# Reshaping a minibinder against a GAF domain-containing protein

We began with an 89-residue minibinder that rested its first and third helices against a GAF domain-containing protein from Actinomycetota.

Target: MSTPDADELLRQAVATLAVREDCAWAGIFFVEEDRLVLGPEAGTPDPGRRTTVPVVWRDTRVAELAADGAVDPADLETVAAEIADLCLVGWDTGGESWES

Starting binder: NPPPQKLSKNQRRRLRHIRREAGRQLVRARQGRIPNFSRSFVEEARDFFREVRRMRLSREQRRVLEALHPQLADLLAGDPELLGIFLAQ

Predicted starting complex, target first:
């Protein structure tokens, strides 16, 4: 039986957010060097309605979680806490686009 | 002010491999299963961290690597022999 990797769980997290009626889009931006790089995303972006919360693992910002719509920031903070360890170990684009 | 060093293509590949395997074992641990690392993987990870600790990386890259190292040590905590290899200087 294969174990899903951390990237698959991260894709599931943004997909789950994006099926909410109050969420048009969700995405995770990873810290790569001195910038944020969009990784997994789901839904249809509406950047003017974006709420962003930091994803922190043991006092280190490893990513930012964003959602477009009317999502309560507290709900985003809950998801950010749940995925923080996955964000540390899962994603590295190597400077390439997100396509697998 | 010299610019921060960047990981080489080889170092990025090794980091990606280390993260992917750590991620698989983290998911196992979340399911209540015991992490299952090979000795060769642990030696590769040890060598990678030895190599990059002397580099002048950007602050954000340094912070991420410094978070990743103890995370991997935590996953190895149930295997003192492998943990010892990982932490060896």
């Amino acid at each position: 039986m294969s174990t899903p990797d951390a990237d698959e769980l991260l894709r599931q997290a943004v997909a789950t957010l994006a099926v909410r009626e109050d969420c048009a889009w969700a995405g995770i931006f990873f810290v790569e060097e001195d910038r944020l790089v969009l990784g997994p995303e789901a839904g249809t972006p509406d950047p003017g309605r974006r709420t962003t919360v930091p994803v922190v693992w043991r006092d280190t910002r490893v990513a930012e979680l964003a959602a477009d719509g009317a999502v309560d920031p507290a709900d985003l903070e809950t998801v950010a806490a749940e995925i923080a360890d996955l964000c540390l170990v899962g994603w590295d684009t190597g400077g390439e686009s997100w396509e697998s | 002010n010299p610019p921060p060093q960047k990981l080489s293509k080889n170092q990025r590949r090794r980091l990606r491999h280390i993260r992917r395997e750590a991620g698989r074992q983290l998911v196992r641990a979340r399911q209540g299963r015991i992490p299952n690392f090979s000795r060769s993987f642990v030696e590769e990870a040890r060598d990678f961290f030895r190599e990059v600790r002397r580099m002048r990386l950007s602050r954000e890259q340094r912070r991420v690597l410094e978070a990743l190292h103890p995370q991997l040590a935590d996953l190895l905590a149930g295997d003192p022999e492998l943990l010892g290899i990982f932490l060896a200087q």

On binder helix 1, A22, L26 and V27 lay against target V89, L86 and L9, respectively, among charged contacts made by arginines. Helix 3 ran past target L88, W57 and R58.

Every structure and binding verdict here came from computation, not from experiment. Each step tested a swap in the binder against the baseline, the best design up to then.

## 1. Q61→S

Binder Q61, on helix 3, only grazed target E33. With serine there, predicted binding was about the same. S61 brushed E33 and D34, apparently trading one marginal contact for another, and the baseline stood.

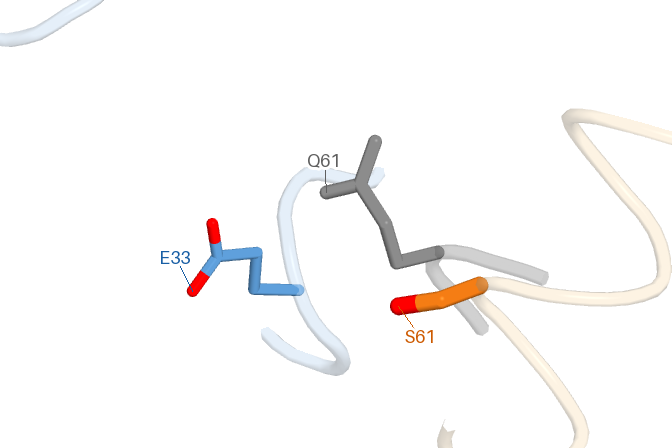
Q61→S beside target E33, with the old side chain gray, the new one orange and target residues blue, as in all the close-ups. Throughout, dashed lines are the polar contacts of just the one model drawn; the description keeps to bonds found in a majority of the models.

## 2. E60→V

Next door, binder E60 leaned on target E33 and D34, acid against acid. Valine came out level in the prediction and was not kept. It met V31 and E33, seemingly better chemistry, but the contacts did not explain the lack of benefit.

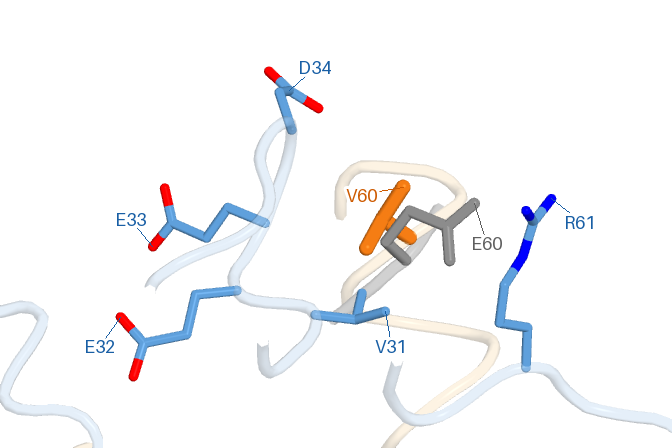
E60→V among target V31, E33, D34 and R61.

## 3. R20→Y

On helix 1, binder R20 formed a salt bridge with target D5. The predicted effect of tyrosine was neutral. Y20 scarcely reached D5, suggesting that the bridge had contributed little. Arginine stayed.

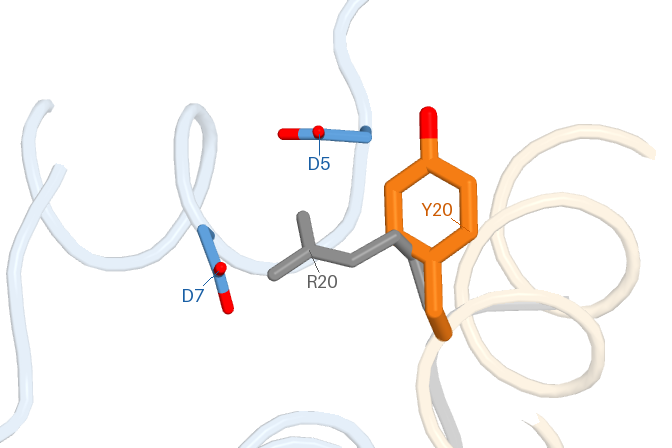
R20→Y near target D5 and D7.

## 4. A67→Y

Binder A67, on helix 3, sat against target L88. Tyrosine was predicted to impair binding and was dropped. The complex could no longer be modelled reliably, perhaps because a ring did not fit where a methyl group had.

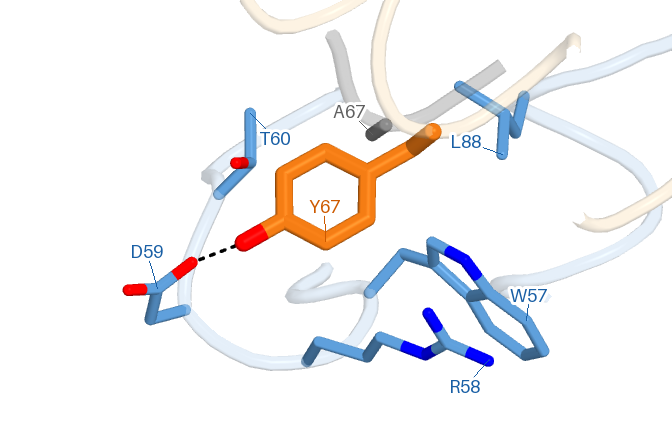
A67→Y with target W57, T60 and L88.

## 5. R19→I

Binder R19, on helix 1, hydrogen-bonded to the backbone of target L88 and W91, lay against V89 and paired with D92. Isoleucine left predicted binding essentially unchanged and was not adopted.

I19 kept only V89, and binder A22, A67 and Q71 lost contacts with target V89 or L88. New contacts may have compensated: binder R12 paired with target D92, R16 met T93, and V27 reached P4.

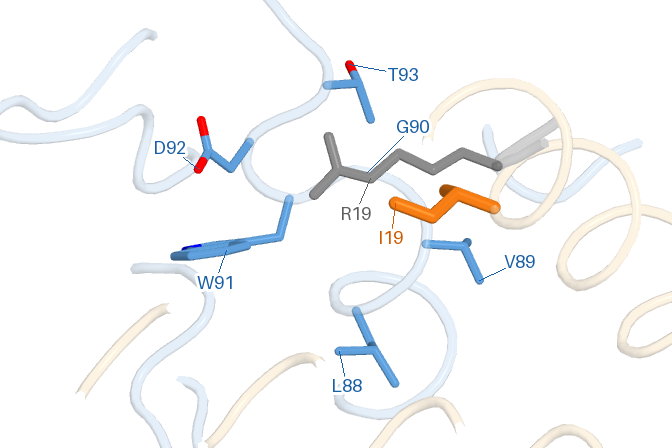
R19→I along target L88, V89, W91 and D92.

## 6. V42→A

Binder V42, on helix 2, had no lasting contact with the target. Alanine came out ahead in the prediction and entered the baseline. A42 made no lasting contact either, although binder V27 now touched target P4. Any benefit was presumably indirect, and the contacts left its cause unclear.

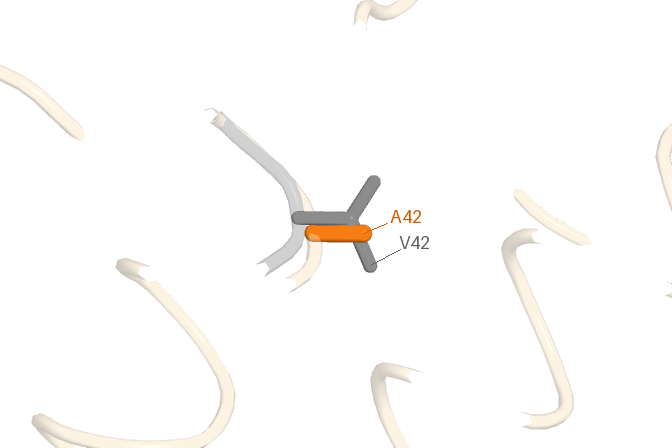
V42→A, with no target residue near enough to draw.

## 7. G23→Y

Binder G23, on helix 1, lightly touched target A6 and V89. The swap to tyrosine was computed to be strongly unfavorable and was discarded. No dependable binding arrangement emerged. Glycine, lacking a side chain, probably allowed a close approach that the ring obstructed.

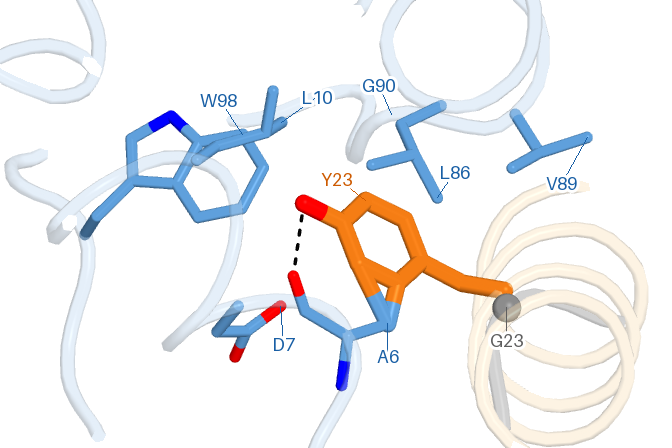
G23→Y amid target A6, L10, L86 and V89.

## 8. R19→M

In the current baseline, binder R19 hydrogen-bonded to the backbone of target L88 and G90 and rested on V89. Methionine came out far behind in the prediction, so arginine remained.

M19 touched only L88, while binder A22, L26 and Q71 lost their contacts with target V89, L86 and L88, respectively. Gains elsewhere, including binder R20 pairing with target D7, evidently fell short. Isoleucine had also given up the hydrogen bonds, so their loss alone could not explain this; a shift in how the helices sat may have mattered more.

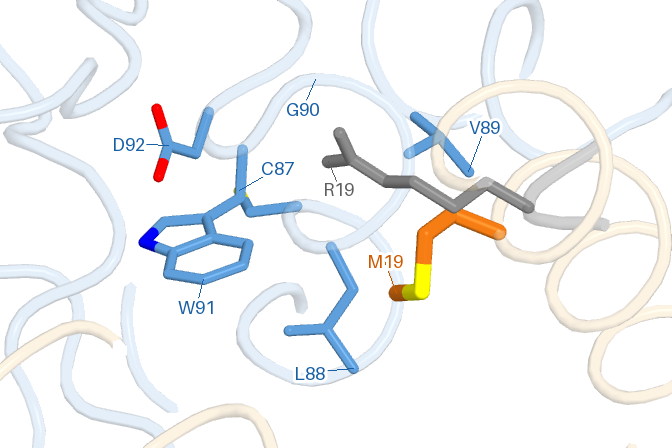
R19→M along target L88, V89, G90 and D92.

## 9. V64→I

On helix 3, binder V64 just skimmed target V31, T60, R61 and L88. Isoleucine was predicted to improve binding, and we carried it forward. I64 settled against target V31 and V62, and binder E60 gained contact with target D34. The extra carbon likely closed a gap to the nonpolar valines.

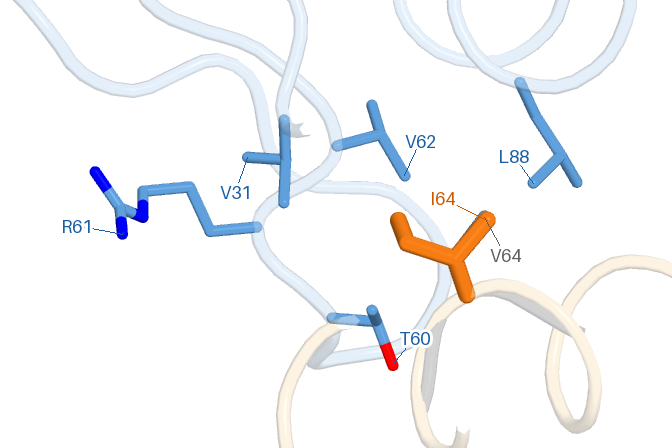
V64→I facing target V31, V62 and L88.

## 10. P70→E

Farther along helix 3, binder P70 made glancing contact with target R58. The predicted effect of glutamate was positive, and it joined the baseline.

E70 lay against target W57 and formed a salt bridge with R58. Binder R19 regained its bridge to target D92, while binder E60 left D34 for V31 and a bridge to R61. Better charge pairing was a likely reason, and removing a proline may also have relaxed the helix.

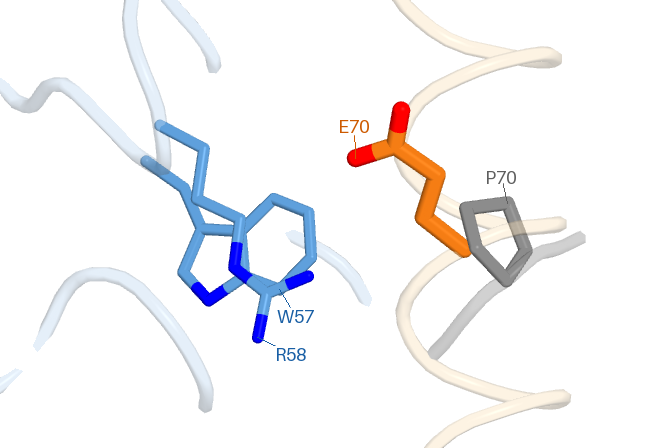
P70→E beside target W57 and R58.

## 11. Q61→M

Binder Q61 still had only a faint contact with target E33. Methionine made no real difference to predicted binding and was left out. It pressed more fully against E33, but a nonpolar chain probably had little to gain from an acidic neighbor.

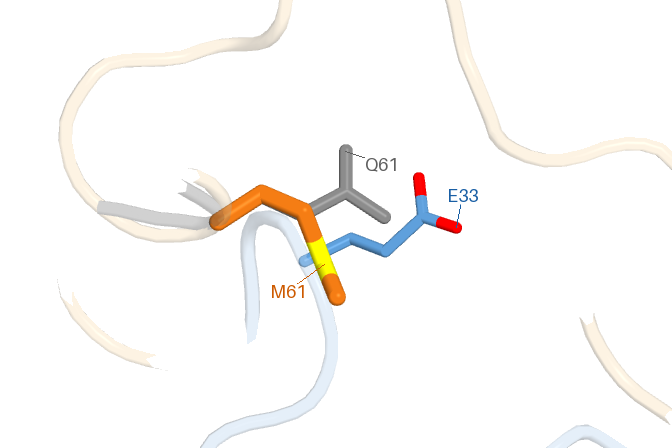
Q61→M next to target E33.

## 12. K6→E

Binder K6, in a loop near the N-terminus, also brushed target E33. Reversing its charge was computed to be neutral. E6 lay against E33 despite their like charges, perhaps because water screened this edge of the interface. We kept lysine.

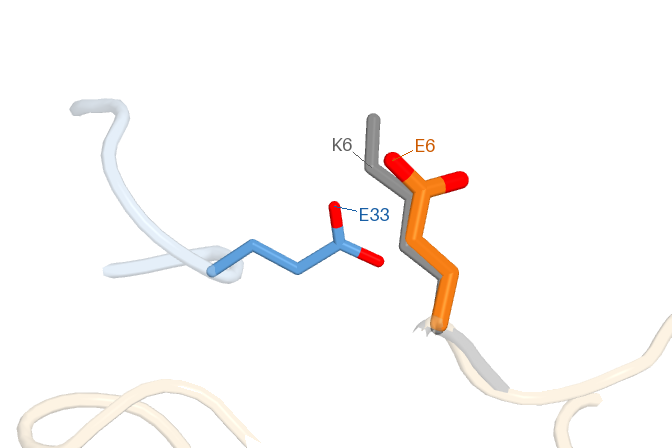
K6→E next to target E33.

## 13. R16→Y

Binder R16, on helix 1, rested on target D92. With tyrosine, the prediction roughly matched the baseline, which we retained. Y16 spread across D92, T93 and G94, but covering more of this polar stretch apparently added little.

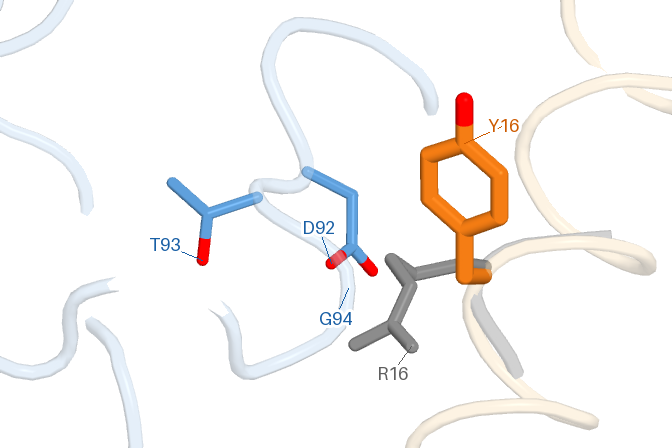
R16→Y over target D92, T93 and G94.

## 14. D79→N

Binder D79 sat in a loop with no persistent target contact. Asparagine had no clear predicted effect and was not taken up. It too stayed off the interface, so the charge there probably mattered little.

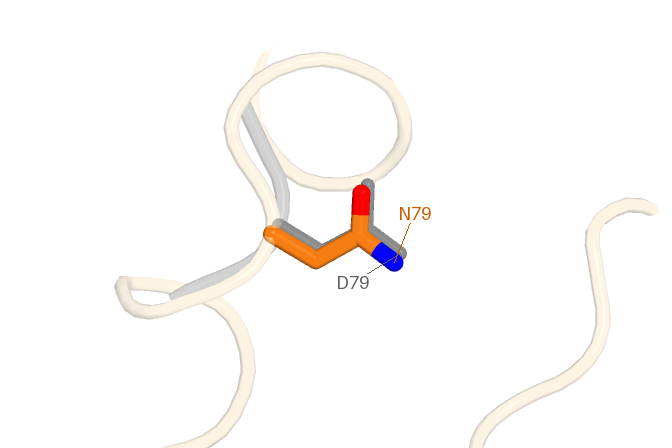
D79→N, with no target residue within drawing range.

## 15. D74→Y

Binder D74, on helix 3, formed a salt bridge with target R58. Tyrosine came out behind in the prediction and was set aside. Y74 found no stable contact, so the swap likely sacrificed a useful charge pair for nothing in return.

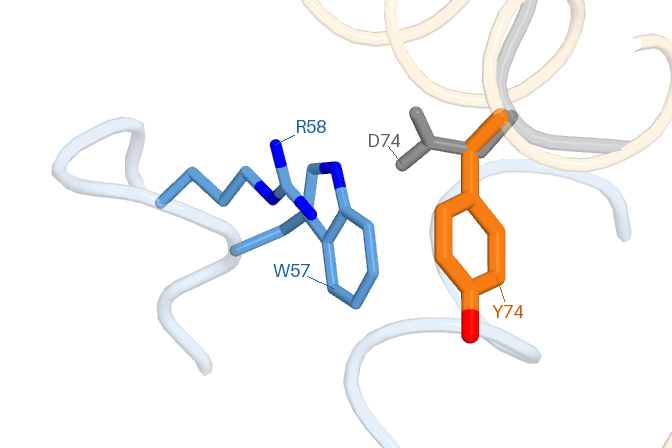
D74→Y near target W57 and R58.

## 16. R63→L

Binder R63, on helix 3, hydrogen-bonded to the backbone of target D59. Predicted binding held steady with leucine, and the baseline was unchanged. L63 only grazed target T60, and the bridge to target D92 passed from binder R19 to R16. The hydrogen bond appeared dispensable.

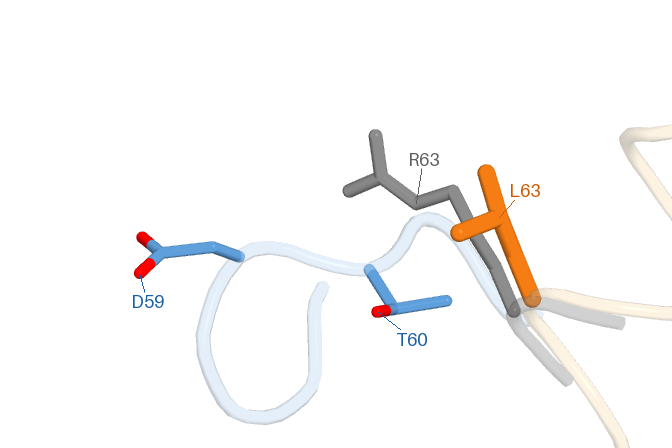
R63→L beside target D59 and T60.

## 17. R20→W

By now, binder R20 had no regular partner on the target. Tryptophan was computed to be neither favorable nor unfavorable and was not kept. W20 found no partner either, although binder R16 gained a bridge to target D92. As with tyrosine earlier, the position seemed to contribute little.

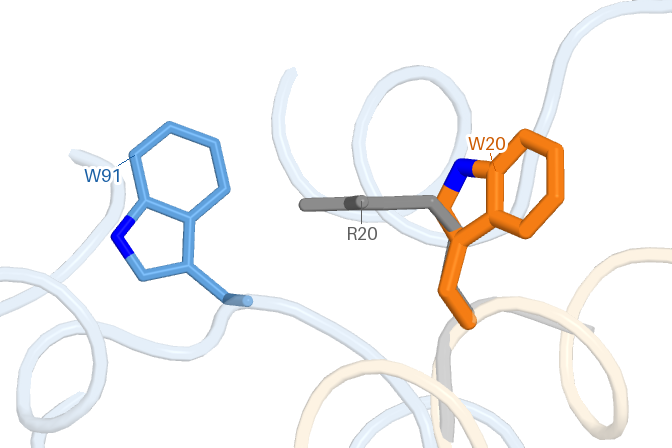
R20→W near target W91.

## What the target wants from a binder

The best design carried V42→A, V64→I and P70→E. It came out far ahead of the start in the prediction, with a confidently modelled interface.

Final binder: NPPPQKLSKNQRRRLRHIRREAGRQLVRARQGRIPNFSRSFAEEARDFFREVRRMRLSREQRRILEALHEQLADLLAGDPELLGIFLAQ

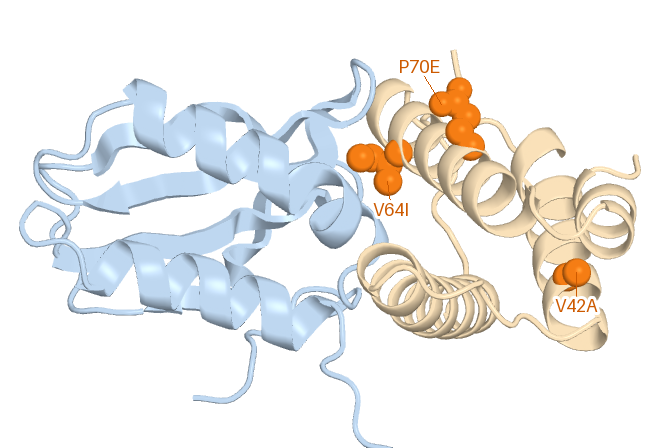
The final complex, with the target pale blue, the binder pale orange and side chains that differ from the start as orange spheres.

The predictions favor a close-fitting nonpolar center. On binder helix 1, A22, L26 and V27 covered target V89, L86 and L9. On helix 3, I64 reached target V31 and V62, while A67, L68 and Q71 surrounded L88. Of these, only positions 64 and 67 were varied: a slightly larger branched chain suited 64, while 67, like 23, appeared to need a small residue.

Around that center, the predictions favor complementary charges, especially acids at binder 70 and 74 facing target R58. Binder E60 also paired with target R61, though valine had done as well earlier, and the untested binder R30 paired with target D85. Arginine remains a reasonable choice at binder 19, where isoleucine was tolerated and methionine was not. Alanine at 42 is favored for reasons the contacts did not reveal.

The computed results argue against bulky rings at binder 23 and 67, and against giving up the acid at 74. Binder positions 6, 16, 20, 61, 63 and 79 accepted the swaps tried, but offered no predicted gain.